Interviewer: The target is a YlxR family protein from Rothia: MRTCVGCRATEPAQVLTRVALQTVEGSTPAAVFDEQRTLGGRGAWIHPGKDCLDKALKKGAFNRAFRTRVTTDQLVIKT

The starting nanobody, numbered sequentially along its chain, is: EVQLLESGGGEVQPGGSLRLSCAASGFTVSDYLMSWYRQAPGKQREWVSTIFFDGRTVYAESVKGRFTISRDNAKNTLYLQMSSLRAEDTAVYYCARSPSKPGSSGRIPRRVWGQGTLVTVKP

Predicted starting complex, target first:
Amino acid sequence: MRTCVGCRATEPAQVLTRVALQTVEGSTPAAVFDEQRTLGGRGAWIHPGKDCLDKALKKGAFNRAFRTRVTTDQLVIKT
Amino acid sequence: EVQLLESGGGEVQPGGSLRLSCAASGFTVSDYLMSWYRQAPGKQREWVSTIFFDGRTVYAESVKGRFTISRDNAKNTLYLQMSSLRAEDTAVYYCARSPSKPGSSGRIPRRVWGQGTLVTVKP
């Protein structure tokens, strides 16, 4: 069971999307969707809906989850 | 008013099959992640399966290959087809609406549970 960083509901990990950091030398780490679950390190978990993502972005949930400033421009849900 | 009503439970022999239905009202099932859970006597409620907005499905390992989640959008109904049933599948089965949908509404929708339907697999 994992907690969605947007709505704080608890879900099986199979229902949530994992978000992980990609380290970029000389740059702020980027939060990216890790749908293949191949990236190491700390994970954040979120429902695959836009409402949870928007709330997490608005409240800085990824900075809090990763305990550092992260970029979130790659966290986009295609329509 | 948002409601979920399960049906289709009953007694069945090992190896048998049942199809559970979950009629939804007050919302459109295809707009949400929809799930089945179950709770055996004396145990915690456990996740069984989820169908996503785009129709992709995921299953608990204990039911993979035996259970199939589906939906009928015209009937606004969620289904769980259960086959190769075993004694350990005996439980009350619940459908649930997850607090997630594809569009932005400014509010995260609440989780909703049905009342449950009992499935008994007799030894």

Designer: All structures and binding outcomes here are predictions, with no measurements behind them.

Interviewer: Does P99H in the binder's CDR3 leave the target more firmly bound?

Designer: No, far less firmly, by prediction. P99 rests against target H47, and with histidine there is no reliable pose. Proline's compact ring and restricted backbone may help shape this loop. The starting design remains the baseline.

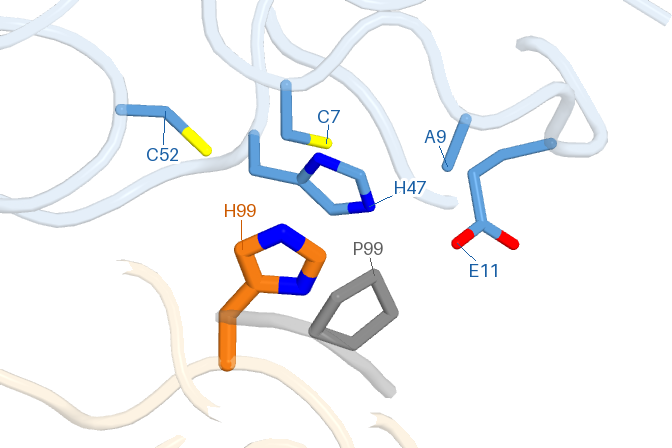
P99H near target C7, A9, E11, H47 and C52, with the old side chain gray, the new one orange and target residues blue. In every panel, a dashed line is a polar contact in that particular model; the description keeps to bonds found in a majority of the models.

Interviewer: How would you categorise T50M/G103H for affinity?

Designer: Affinity-reducing, as modelled. T50 in CDR2 meets target V15, while G103 in CDR3 only grazes target K50 and D51. Both residues grow, but without a trustworthy pose I can't assign the loss to either.

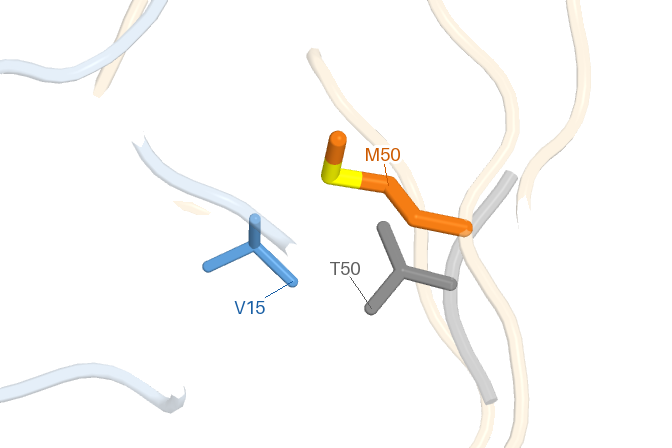
T50M beside target V15.

Interviewer: Does L33Q in CDR1 make this a weaker binder?

Designer: Yes, it is predicted to be much weaker. L33 lies against target P48, and the variant has no convincing placement. A polar amide probably suits that nonpolar ring less well than leucine does.

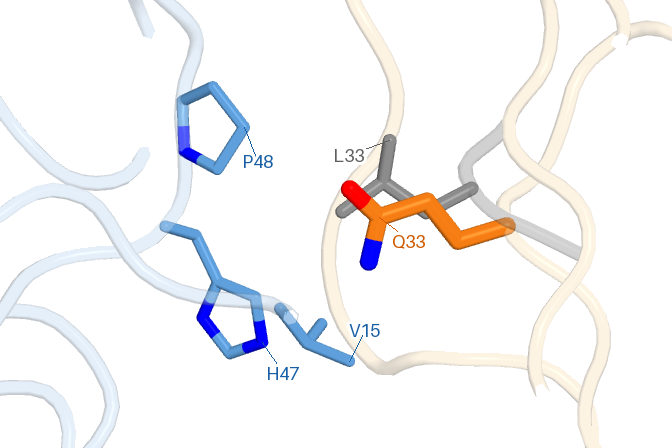
L33Q with target V15, H47 and P48.

Interviewer: Would P99A/S105R be a gain or a loss for binding?

Designer: A large predicted loss. It removes both the proline against target H47 and a CDR3 serine that hydrogen-bonds to target D51. Arginine could in principle pair with that aspartate, but no dependable pose supports the idea.

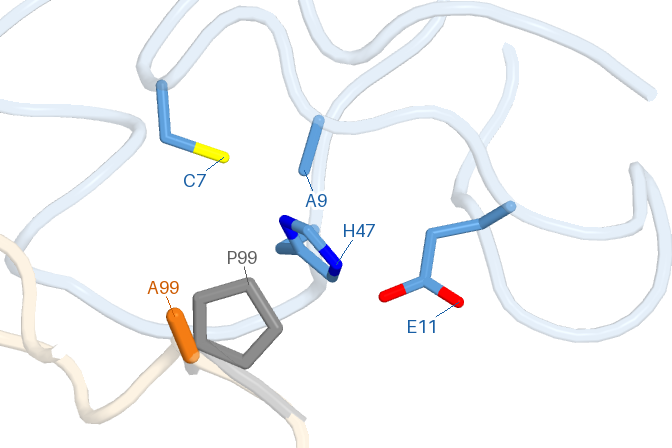
P99A laid onto the earlier pose, with target C7, A9, E11 and H47.

Interviewer: Would the S105G variant lose its grip?

Designer: No, its computed grip stays about the same. Glycine gives up serine's hydrogen bonds to target D51 and only brushes it. Meanwhile, binder P99 gains contact with target C7, and binder S100 bonds to the backbone of target P48, which may compensate. The baseline keeps serine.

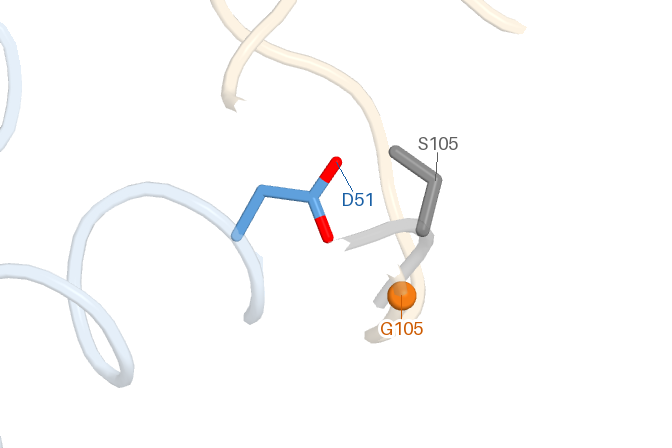
S105G beside target D51.

Interviewer: Is the target held more firmly with T50L/S105K?

Designer: No, much less firmly in the prediction. Leucine adds bulk where threonine meets target V15, and a long lysine replaces the serine bonded to target D51. Crowding at either site is plausible, but the pose is too uncertain to tell.

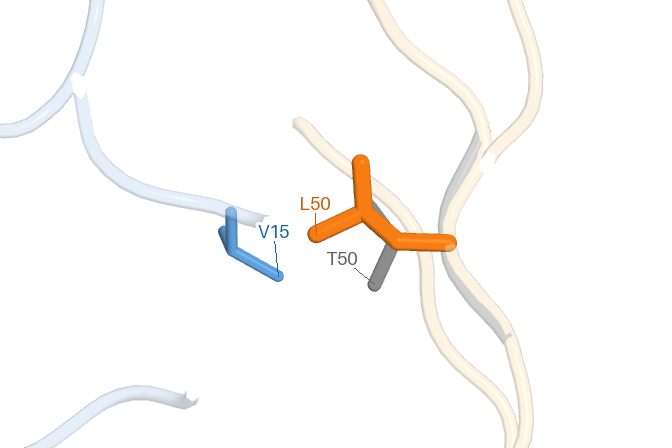
T50L laid onto the earlier pose, beside target V15.

Interviewer: Is P109Y in CDR3 affinity-enhancing, reducing or neutral?

Designer: Affinity-enhancing, by prediction. P109 only skims target D51, and tyrosine makes no lasting target contact, so the effect seems indirect, perhaps through a reshaped loop. Binder S100 and the K101 backbone gain hydrogen bonds to target D51, and binder S105 gains one to target D54, on the same helix. Binder L33 and F53 lose contact with target P48 and G49, respectively. This variant becomes the baseline.

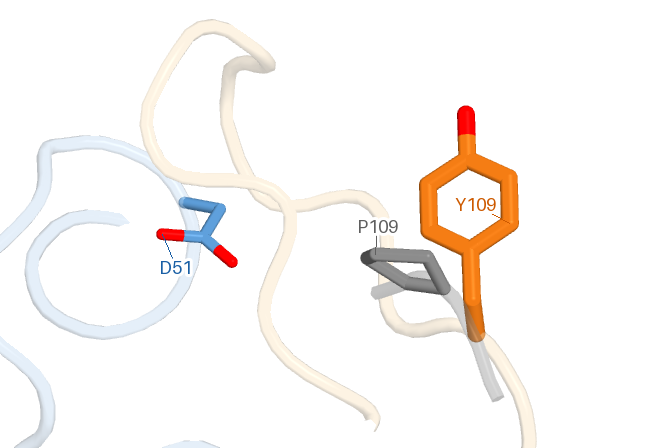
P109Y with target D51.

Interviewer: Does V58N/S100L weaken that new baseline?

Designer: Yes, the expected binding is far weaker. V58 in CDR2 sits against target Q14, while S100 touches target H47 and bonds to D51. Leucine has no hydroxyl to offer, and asparagine makes a nonpolar contact residue polar. Either could matter, and no clear pose emerges.

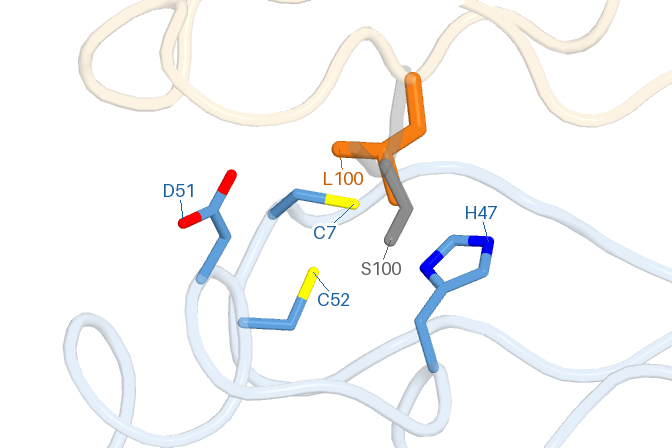
S100L among target C7, H47, D51 and C52.

Interviewer: With Y109 in place, is P99H a gain or a loss?

Designer: Again a large predicted loss. In this baseline P99 nestles against target A9, and the histidine variant cannot be placed reliably. The preference for proline holds in both backgrounds.

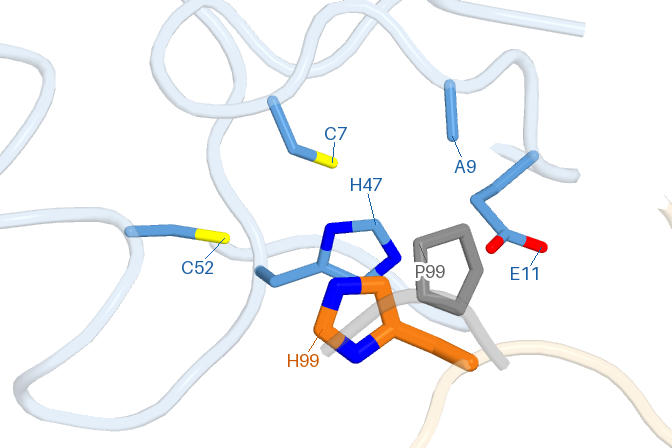
P99H with target C7, A9, E11, H47 and C52.

Interviewer: Would P99H/P102Y loosen the grip?

Designer: Yes, the modelled grip loosens. The pose shifts, with H99 touching and hydrogen-bonding to target H47. Y102 only grazes target K50, where P102 has a backbone-to-backbone bond. Binder T50 leaves target V15, and binder S100 leaves target H47 and bonds to D51 through its backbone instead. Binder L33 and F53 regain target P48 and G49. The loss is milder than with P99H alone, so tyrosine may partly offset it.

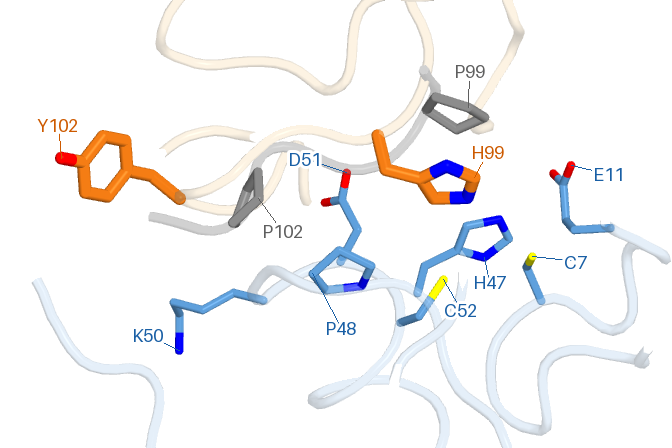
P99H/P102Y, with the old binder laid onto the new pose, near target C7, E11, H47, P48, K50, D51 and C52.

Interviewer: Does P99H/R110P hold the target more firmly than the baseline?

Designer: No, far less firmly, as computed. R110 in CDR3 has no persistent target contact, though proline could constrain its backbone. The pose is unresolved, and since P99H alone fares similarly, this says little about R110P.

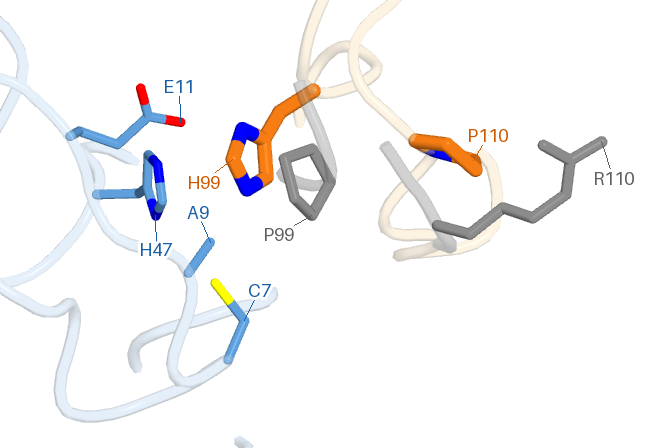
P99H/R110P with target C7, A9, E11 and H47.

Interviewer: Which affinity category does R107N fall into?

Designer: Strongly affinity-reducing, in the prediction. This CDR3 arginine only brushes target D51, and the variant has no credible pose. Losing a positive charge near an aspartate might matter, but the contacts don't explain so large an effect.

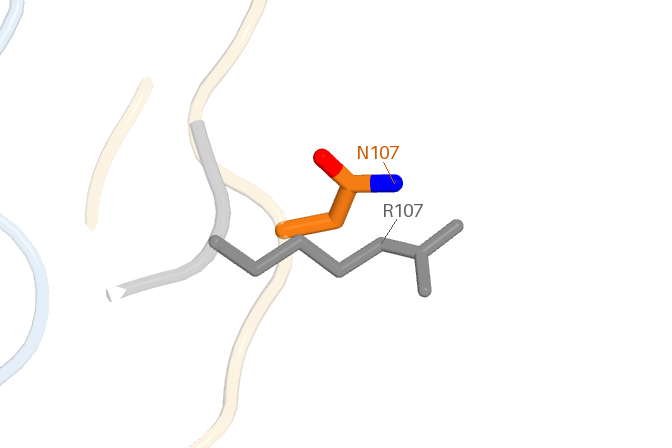
R107N, with no target residue close enough to draw.

Interviewer: Is the binder weaker with V29I?

Designer: Not weaker, just about equivalent by prediction. Neither valine nor the slightly larger isoleucine keeps contact with the target from this CDR1 position. The baseline retains valine.

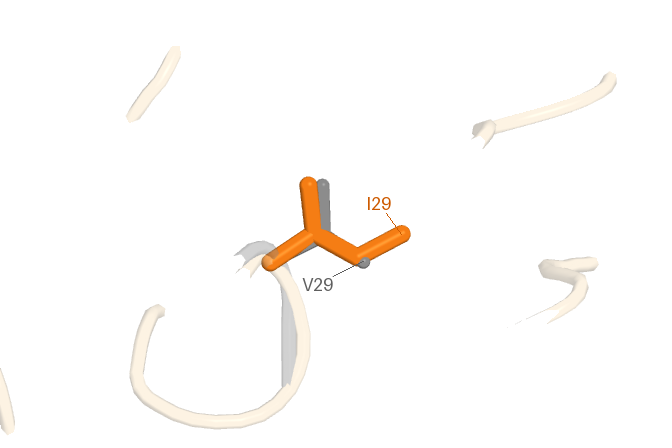
V29I, with no target residue within drawing range.

Interviewer: Would binding gain or lose from F52L?

Designer: It is expected to lose heavily. F52 in CDR2 spans target V15 and P48, and leucine yields no reliable arrangement. Both side chains are hydrophobic, so the ring's reach and flat face probably matter here.

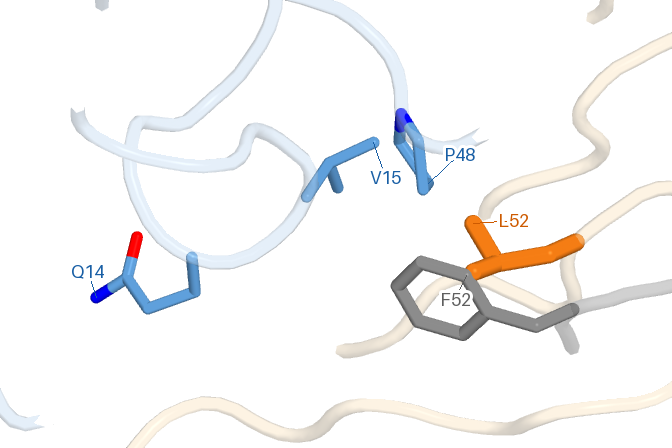
F52L with target Q14, V15 and P48.

Interviewer: If S105Y/R111T were made, would it lose grip?

Designer: Yes, its predicted grip loosens greatly. S105 hydrogen-bonds to target D54, while R111 in CDR3 forms a salt bridge with target E11 and bonds to the backbone of T10. Threonine lacks arginine's charge and reach, and tyrosine is much bulkier than serine. The pose is uncertain, and I can't separate their effects.

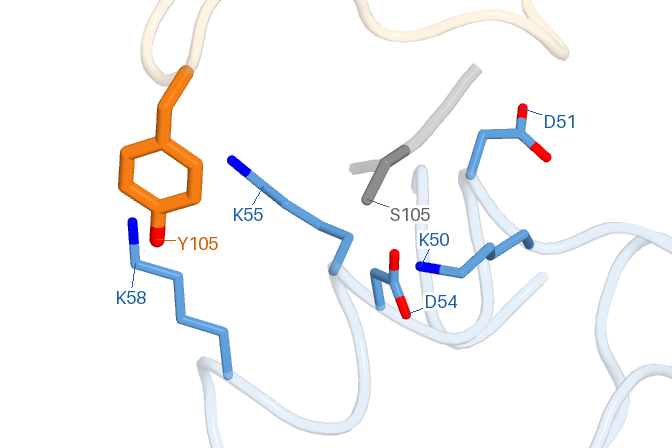
S105Y laid onto the earlier pose, with target K50, D51, D54, K55 and K58.

Interviewer: Does S98F/K101G give a firmer hold?

Designer: No, a far less firm one, as modelled. In CDR3, S98 hydrogen-bonds to target E11, and the K101 backbone to target D51. Phenylalanine replaces a small hydroxyl with a large ring, and glycine may slacken the loop. Either might explain why no settled pose appears.

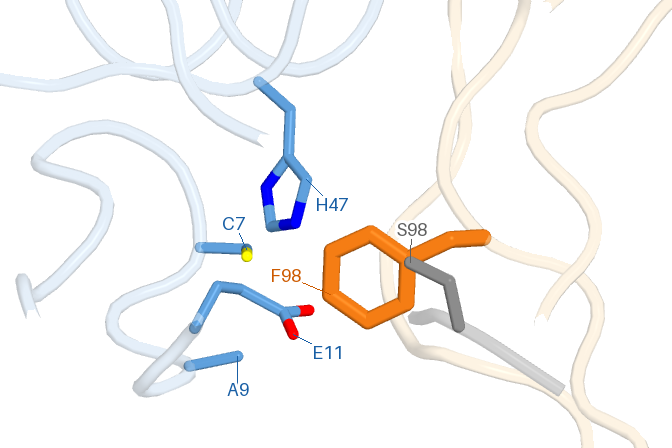
S98F with target C7, A9, E11 and H47.

Interviewer: How would you classify S104N/G106N?

Designer: Sharply affinity-reducing, by prediction. Both original CDR3 residues make backbone-to-backbone bonds with target D51, whereas neither asparagine keeps a target contact. Binder S100 and K101 also lose their bonds to target D51, and binder S105 its bond to target D54, although binder L33 gains target H47 and P48. This stretch of loop may need a small residue at one or both positions.

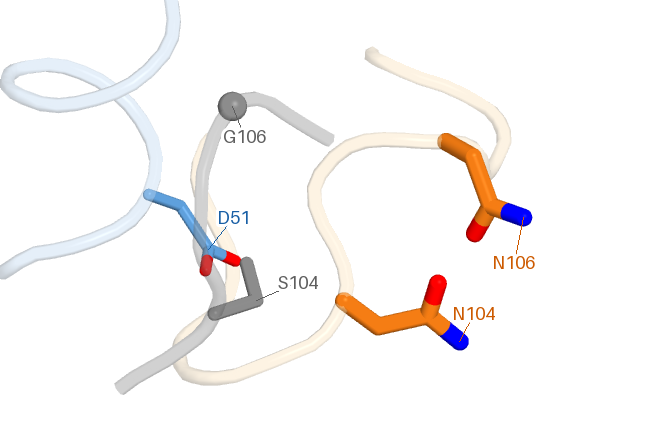
S104N/G106N, with the old binder laid onto the new pose, beside target D51.

Interviewer: Does P102Y/G103L make a weaker binder?

Designer: Not weaker; it is predicted to be far stronger. Y102 keeps the backbone bond to target K50, and L103 reaches target T79, where glycine has no stable contact. Binder L33, F53 and P99 gain contacts with target H47, G49 and C7, respectively. The hydrogen bonds from binder S100 and K101 to target D51, and from binder S105 to target D54, disappear. Added packing may outweigh them, though neither substitution alone can take the credit. Both join the baseline.

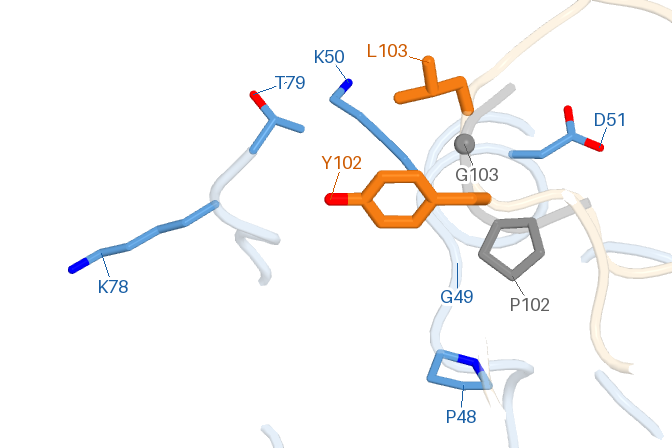
P102Y/G103L with target P48, G49, K50, D51, K78 and T79.

Interviewer: Which design is best overall?

Designer: The one carrying P102Y/G103L/P109Y, which has a confidently modelled interface and is predicted to bind far better than the start: EVQLLESGGGEVQPGGSLRLSCAASGFTVSDYLMSWYRQAPGKQREWVSTIFFDGRTVYAESVKGRFTISRDNAKNTLYLQMSSLRAEDTAVYYCARSPSKYLSSGRIYRRVWGQGTLVTVKP

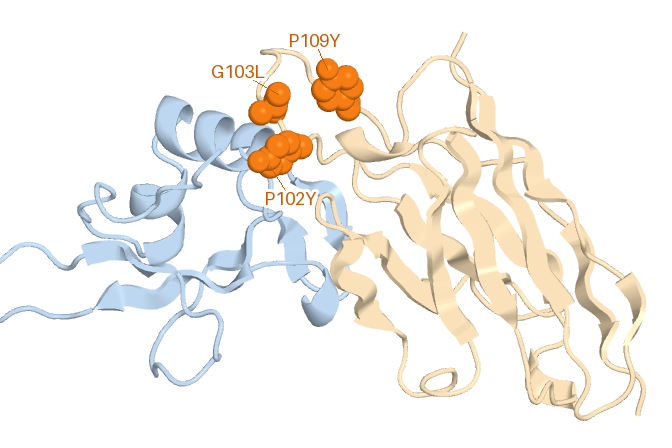
The whole final complex, with the target pale blue, the binder pale orange and the P102Y/G103L/P109Y side chains as orange spheres.

Interviewer: What does this target want from a binder?

Designer: The predictions favor a largely nonpolar face over target P12, Q14, V15 and H47 to G49, supplied by binder L33, framework W47, T50, F52, F53 and V58. Single substitutions support leucine at 33 and an aromatic ring at 52.

In CDR3, they favor proline at 99 against target C7 and A9, and arginine at 107, whose backbone now bonds to target K55. Binder R111 supplies a positive partner for target E11, and the small, polar S104 bonds to target D54 and the K50 backbone. Binder Y102 and L103 work as a pair beside target K50 and T79, while Y109 seems to help indirectly. Several hydrogen bonds to target D51 appear expendable.

The predictions argue against histidine at binder position 99, glutamine at 33, leucine at 52 and asparagine at 107. Larger residues at 50, 98, 100 and 104 to 106 also look risky, although that evidence comes only from paired substitutions.